Designing a minibinder against a ubiquitin-like domain-containing protein

The site on this ubiquitin-like domain-containing protein, from jawed vertebrates, poses a mixed chemical problem. Its strands expose greasy side chains right beside arginines, threonines and an aspartate, and one binder face has to accommodate them all.

Target sequence: MGDIYQIVVIGFRGEKKTVDVATSEDDFNKTTISAFKEKLMVKFPELKGAQFRMMFTDVQLEDTDTFSMRKILNKSTIFLIVRMPGGAAPAHTHTHTHPAG

Starting binder, 79 residues: GFDAEERYDGFLRYLRRIVKKAAKLSAKELRRIFNRIIRQIRRIARRIKSPEFRIFAKIMIINAKEIYKQIIRRRRRRQ

Backbone model:
Amino acid sequence: MGDIYQIVVIGFRGEKKTVDVATSEDDFNKTTISAFKEKLMVKFPELKGAQFRMMFTDVQLEDTDTFSMRKILNKSTIFLIVRMPGGAAPAHTHTHTHPAG
Amino acid sequence: GFDAEERYDGFLRYLRRIVKKAAKLSAKELRRIFNRIIRQIRRIARRIKSPEFRIFAKIMIINAKEIYKQIIRRRRRRQ
């Protein structure tokens, strides 16, 4: 009857928040990414006006995707990656840091 | 500036290669590969000493663990 279906969201700064999505498996499975984004803005006010990508495992999520289409399950983890418009380096020089090479 | 989006895209390309090969790997080999990936990310994060990269490393580690769990869960029903 009244299960709560949730998603764990990891924000730009590594913060972890749980977002309530639905109270039935059917409603959870039918949830679109666009609908999920509306719920997400409540938990992450800093996202208002920001451009960002949503990732699940190795897949970038599109607004028309549903949770069932992408095999997103209860308590799955979704990642927010901030989208850098056009130029990554504003008025000052880019910091050159390279992971393992 | 640190460009999290570009670095994450590079990480994703690497992970996608591993996922593609995962069907040909034993569960033991897969665990070793993901443990190695996580150790390498931690080593780099300690060396670079960048607050932005530490956040990025945390995200990469969590994502790698999620991918590993999903692959293993799908395998447990195979005969």

Binder helix 1 initially meets the target's Arg53, Met55, Asp58 and Ile81, while helix 3 lies over target residues including Ile10, Arg13, Thr57 and Phe79. All structures and outcomes here are computed, and none is confirmed by experiment. Each step mutates the baseline, the best design so far.

Step 1. I62K replaces a helix 3 isoleucine that packs against the target's Ile10 and Phe79. Introducing it is predicted to lower binding. No reliable pose emerges, plausibly because a charged amine is costly to bury against two hydrophobic side chains.

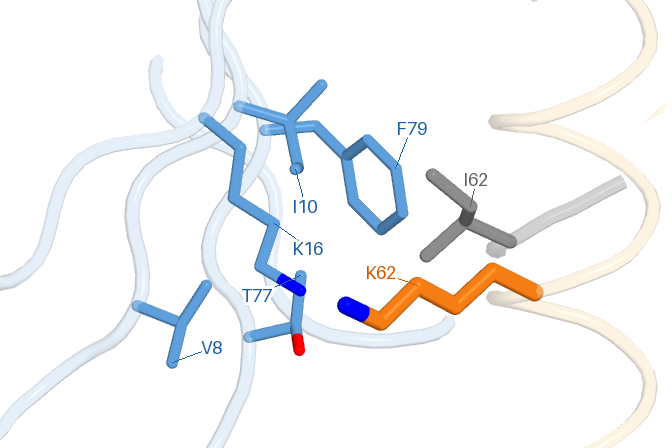
I62K near target Ile10 and Phe79, with the old side chain gray, the new one orange and target residues blue. Throughout, dashed lines are the polar contacts of just the one model drawn; the text counts only contacts that most of the models share.

Step 2. E5K and R7F alter helix 1, where Glu5 forms a salt bridge with target Arg53 and touches target Ile81, and Arg7 has no regular partner. Our model suggests that the pair hinders recognition. Docking becomes uncertain; Lys5 may repel Arg53, though R7F could also contribute.

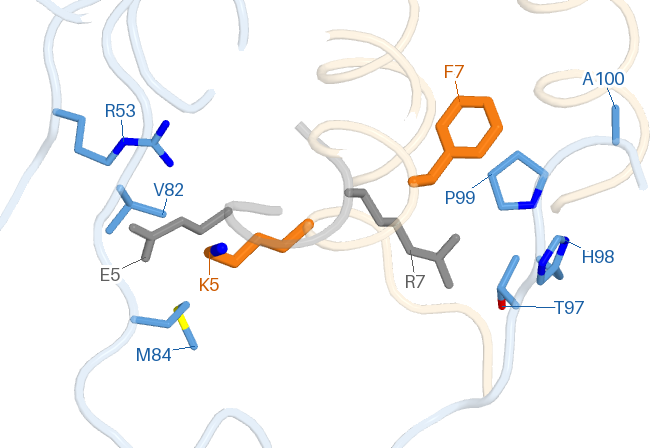
E5K and R7F, laid onto the earlier pose, with target Arg53, Val82 and Met84.

Step 3. I44R changes a helix 2 residue outside the interface, while E66K and Q70M change helix 3 residues resting on target Thr77 and Thr57, respectively. The predicted complex is likely looser than the baseline's. Without a dependable pose, the three effects cannot be separated.

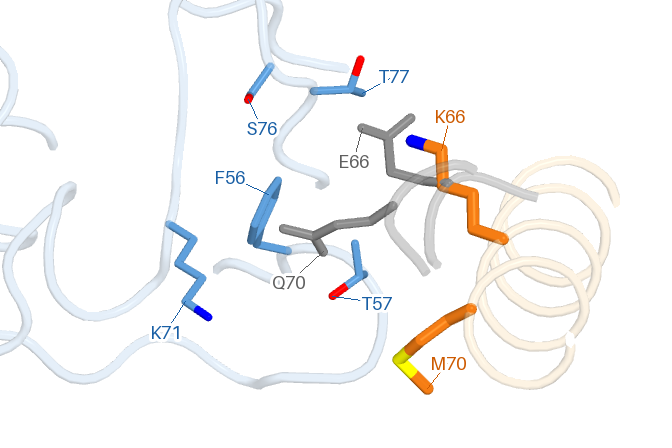
E66K and Q70M near target Thr57, Lys71 and Thr77.

Step 4. I48S replaces a loop isoleucine with no lasting target contact. Seemingly, the variant's predicted affinity is lower than the baseline's. Its placement is uncertain, and contacts offer no explanation; Ile48 may support the binder's own fold.

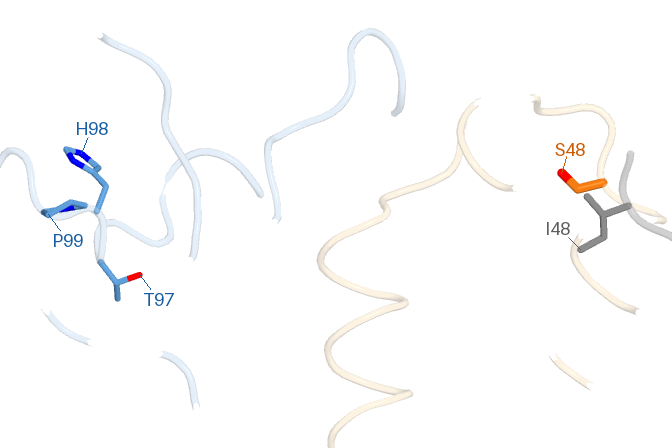
I48S with target Thr97, His98 and Pro99.

Step 5. L12M alters the helix 1 leucine lying on target Met55, and I62V shortens the residue over target Ile10 and Phe79. Introducing both is expected to lower binding. The model cannot settle on a pose. Both replacements remain hydrophobic, so shape may matter at one or both positions.

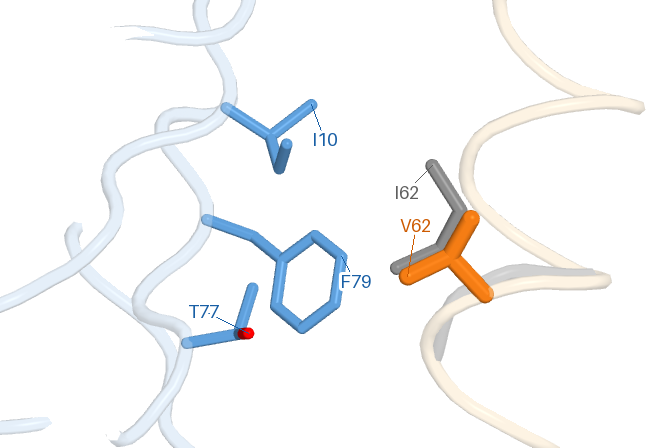
I62V, laid onto the earlier pose, with target Ile10, Thr77 and Phe79.

Step 6. N63H replaces a helix 3 asparagine that touches target Phe79. Our model suggests that it greatly enhances recognition, and it enters the baseline. His63 keeps that contact, reaches target Met55 and hydrogen-bonds to the backbone of target Thr57. The binder shifts: its Ile59 gains target Ile10, its Ile67 gains target Asp58, and its Tyr8 loses target Met55. The imidazole probably suits this spot by offering both a flat packing surface and a polar nitrogen.

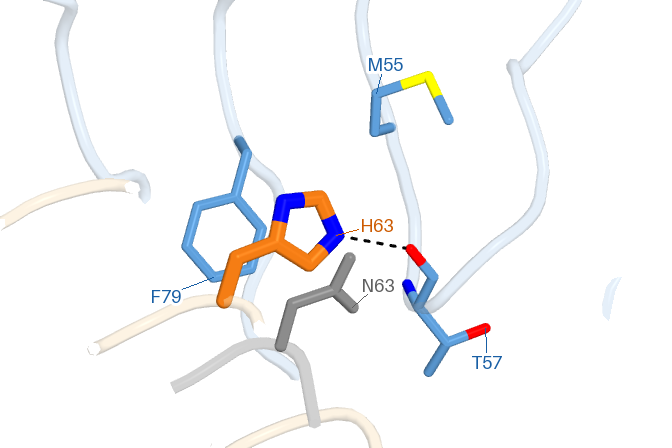
N63H with target Met55, Thr57 and Phe79.

Step 7. D3T and A4S change two residues where helix 1 begins, neither in steady contact with the target. The modelled complex is likely tighter than the baseline's, so both are kept. The pose moves and Thr3 meets target Gly86, while Ser4 stays free. That contact may help, as might a better-capped helix.

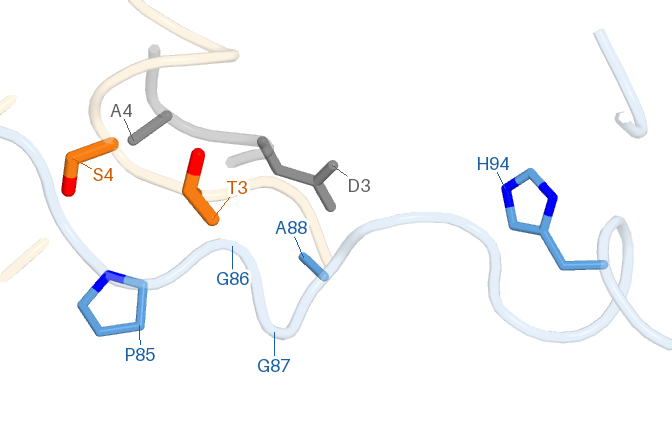
D3T and A4S with target Pro85, Gly86 and Gly87.

Step 8. I59V trims a helix 3 residue packed against target Ile10 and Gly14, and I71L changes a non-contacting one in the same helix. The variant's computed affinity appears lower than the baseline's. Leu71 makes no regular contact, and Val59 only grazes target residues 11–14 and Phe79, suggesting that it is too short here.

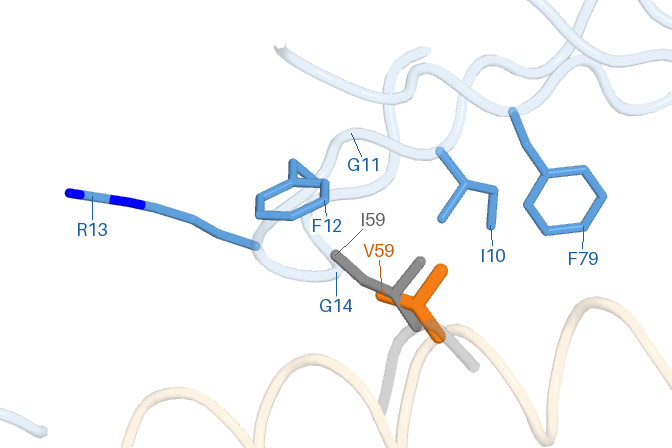
I59V with target Ile10, Gly14 and Phe79.

Step 9. I55F and E66V alter helix 3, where Ile55 lies against target Arg13 and Glu66 against target Thr77 and Phe79. Introducing them is predicted to lower binding. In a shifted pose, Phe55 keeps Arg13, but Val66 leaves Thr77 and only brushes Phe79. That lost packing may account for the drop.

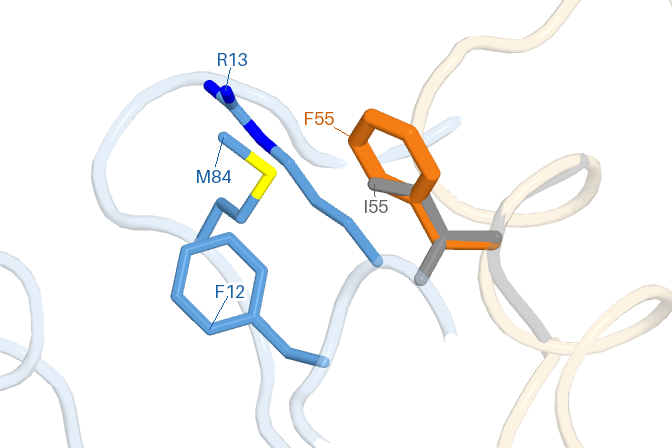
I55F, with the old binder laid onto the new pose, near target Phe12, Arg13 and Met84.

Step 10. I55F, F56M and I62K all fall in helix 3. Ile55 touches target Arg13, Phe56 has no stable partner, and Ile62 sits on target Phe79. Our model suggests that the trio hinders recognition. The binder moves, Phe55 scarcely reaches Arg13, and Met56 stays free. Lys62 and binder Ile59 both pack on Phe79. As in step 1, charge beside that ring is a plausible cause.

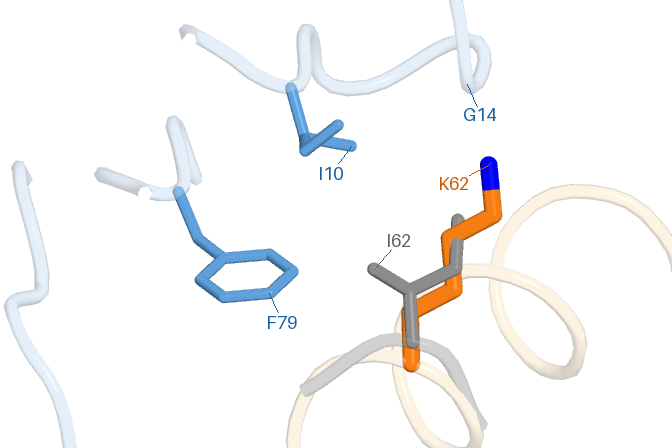
I62K with target Ile10, Gly14 and Phe79.

Step 11. V19I in helix 1 joins K58R and E66V in helix 3. Val19 skims target Asp58, Lys58 skims target Gly14, and Glu66 rests on target Thr77 and Phe79. The predicted complex is likely tighter than the baseline's, and all three carry forward. Ile19 now packs on Asp58, Arg58 packs on Gly14 and hydrogen-bonds to the backbone of target Arg13, and Val66 holds both partners, unlike in step 9. The pose shifts, parting binder Ile59 from target Ile10 and binder Gln70 from target Thr57. Longer reach at 19 and 58 may outweigh those losses, though no mutation is isolated.

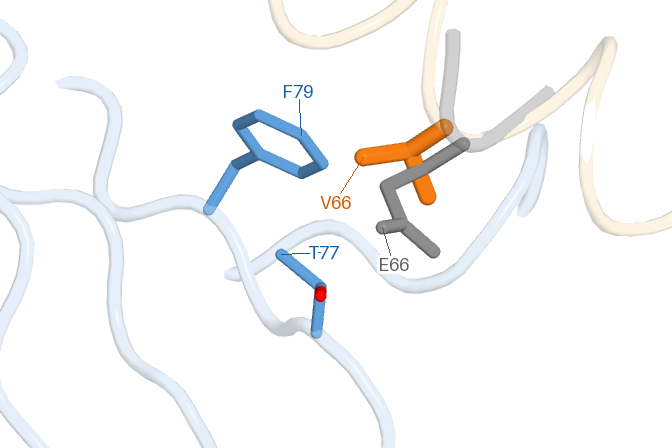
E66V with target Thr77 and Phe79.

Step 12. I59V and I62K change binder Ile59, now on target Phe12, and Ile62, on target Ile10, Gly14 and Phe79. Seemingly, predicted affinity falls below the baseline's. After a shift, Val59 touches Phe12 and Phe79, but Lys62 retains only Gly14. Lysine again looks poorly matched to the hydrophobic patch.

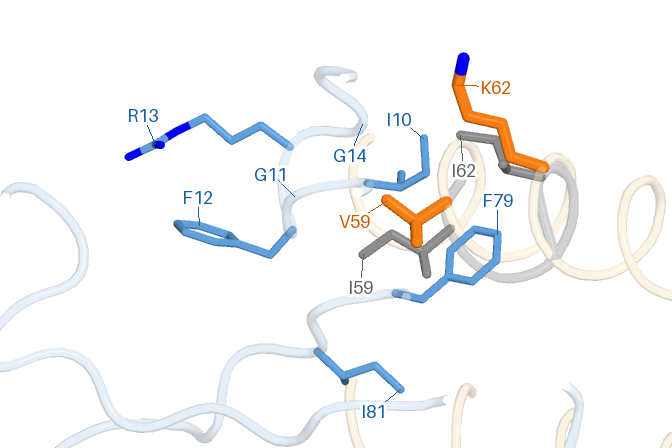
I59V and I62K with target Ile10, Phe12, Gly14 and Phe79.

Step 13. I55L, R58V and H63T alter three helix 3 contacts. Ile55 touches target Arg13; Arg58 and His63 bond to the target backbone at Arg13 and Thr57, and pack on its Gly14 and Phe79. Introducing all three is expected to lower binding sharply. No trustworthy pose remains. Valine cannot make a side-chain hydrogen bond and threonine is short, so both backbone links are probably lost.

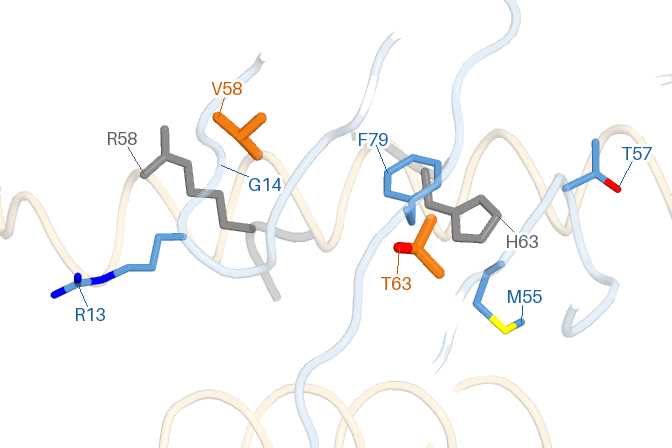
H63T and R58V with target Arg13, Gly14, Thr57 and Phe79.

Step 14. I55F and F56M return, with Ile55 on target Arg13 and Phe56 just brushing target Ile81 and Val82. Our model suggests that the pair enhances recognition, and both join the baseline. The pose adjusts, Phe55 packs on Arg13, and Met56 grazes Ile81. An aromatic ring can stack against arginine, but I55F also appears in the setbacks of steps 9 and 10, so any benefit seems to depend on the accompanying residues.

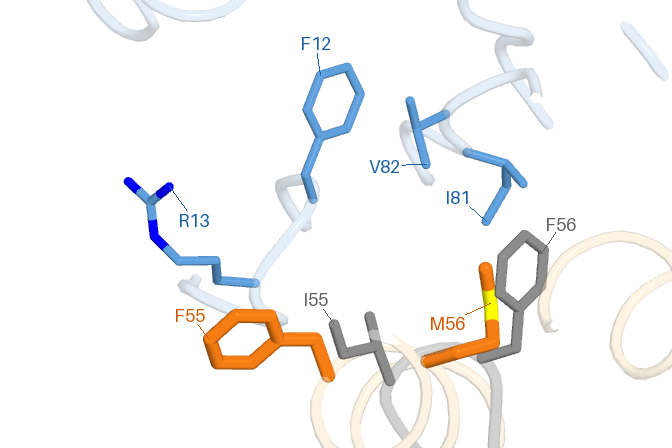
I55F and F56M with target Arg13, Ile81 and Val82.

Step 15. F55V and R58V shrink the binder residues lying on target Arg13 and Gly14, respectively. The modelled complex is likely looser than the baseline's. In the altered pose Val55 still touches Arg13, but Val58 loses regular contact, suggesting that this loop edge calls for longer side chains.

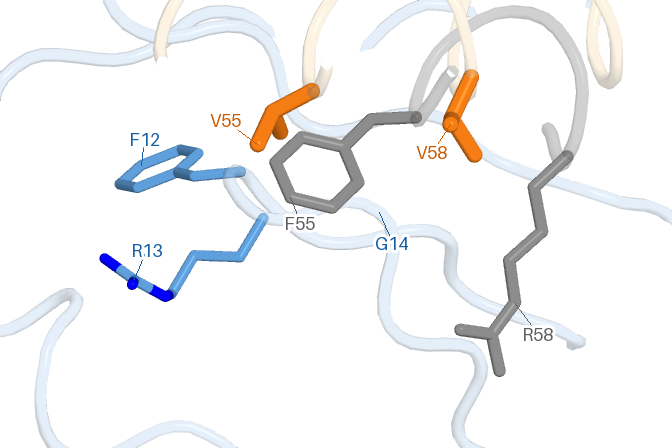
F55V and R58V with target Phe12, Arg13 and Gly14.

Step 16. Y8M replaces the helix 1 tyrosine on target Met55 and Ile81, and I62M the isoleucine on target Ile10 and Phe79. Predicted affinity appears far lower than the baseline's. The model finds no convincing pose. Flexible methionines may fit less well than a rigid ring and a branched chain, though either mutation could dominate.

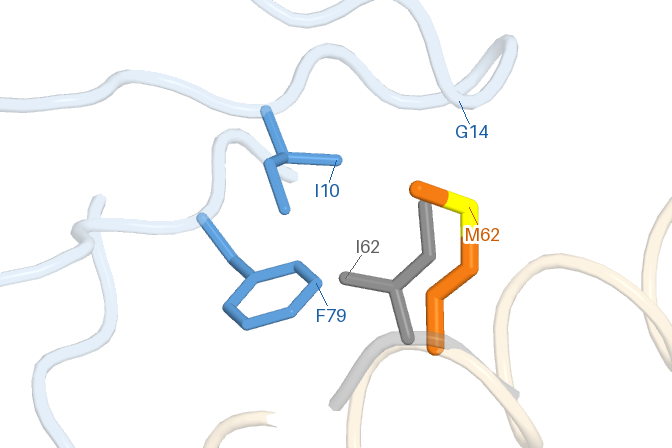
I62M with target Ile10, Gly14 and Phe79.

The best design is that of step 14, carrying D3T, A4S, V19I, I55F, F56M, K58R, N63H and E66V. Its interface is modelled with confidence, and its predicted binding is far better than the starting binder's.

Final sequence: GFTSEERYDGFLRYLRRIIKKAAKLSAKELRRIFNRIIRQIRRIARRIKSPEFRFMARIMIIHAKVIYKQIIRRRRRRQ

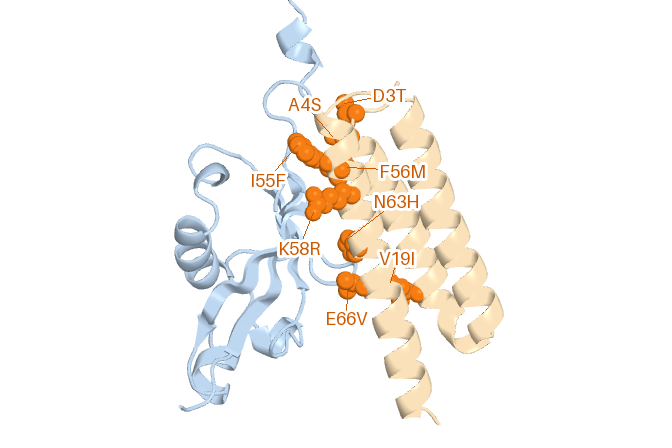
The final complex, with the target pale blue, the binder pale orange and side chains that differ from the start as orange spheres.

The predictions favor a hydrophobic core with polar anchors around it. On binder helix 3, they favor Ile62 over target Ile10 and Phe79, and His63 on Phe79 and bonded to the target's Thr57 backbone, the only gain traced to a single mutation. With less certainty, they favor binder Phe55, Arg58 and Ile59 along target residues 12–14, and Val66 over target Thr77 and Phe79.

On helix 1, the favored design keeps acidic Glu5 and Asp9 against target Arg53, bulky Tyr8 and Leu12 on target Met55, and Arg16 and Ile19 at target Asp58, where Arg16 forms a salt bridge.

The predictions disfavor lysine at binder position 62 and serine at 48, although the latter lies outside the interface. Evidence from combined mutations also argues against valine or methionine at 62, valine at 58 or 59, threonine at 63, methionine at 8 or 12, and a positive charge at 5.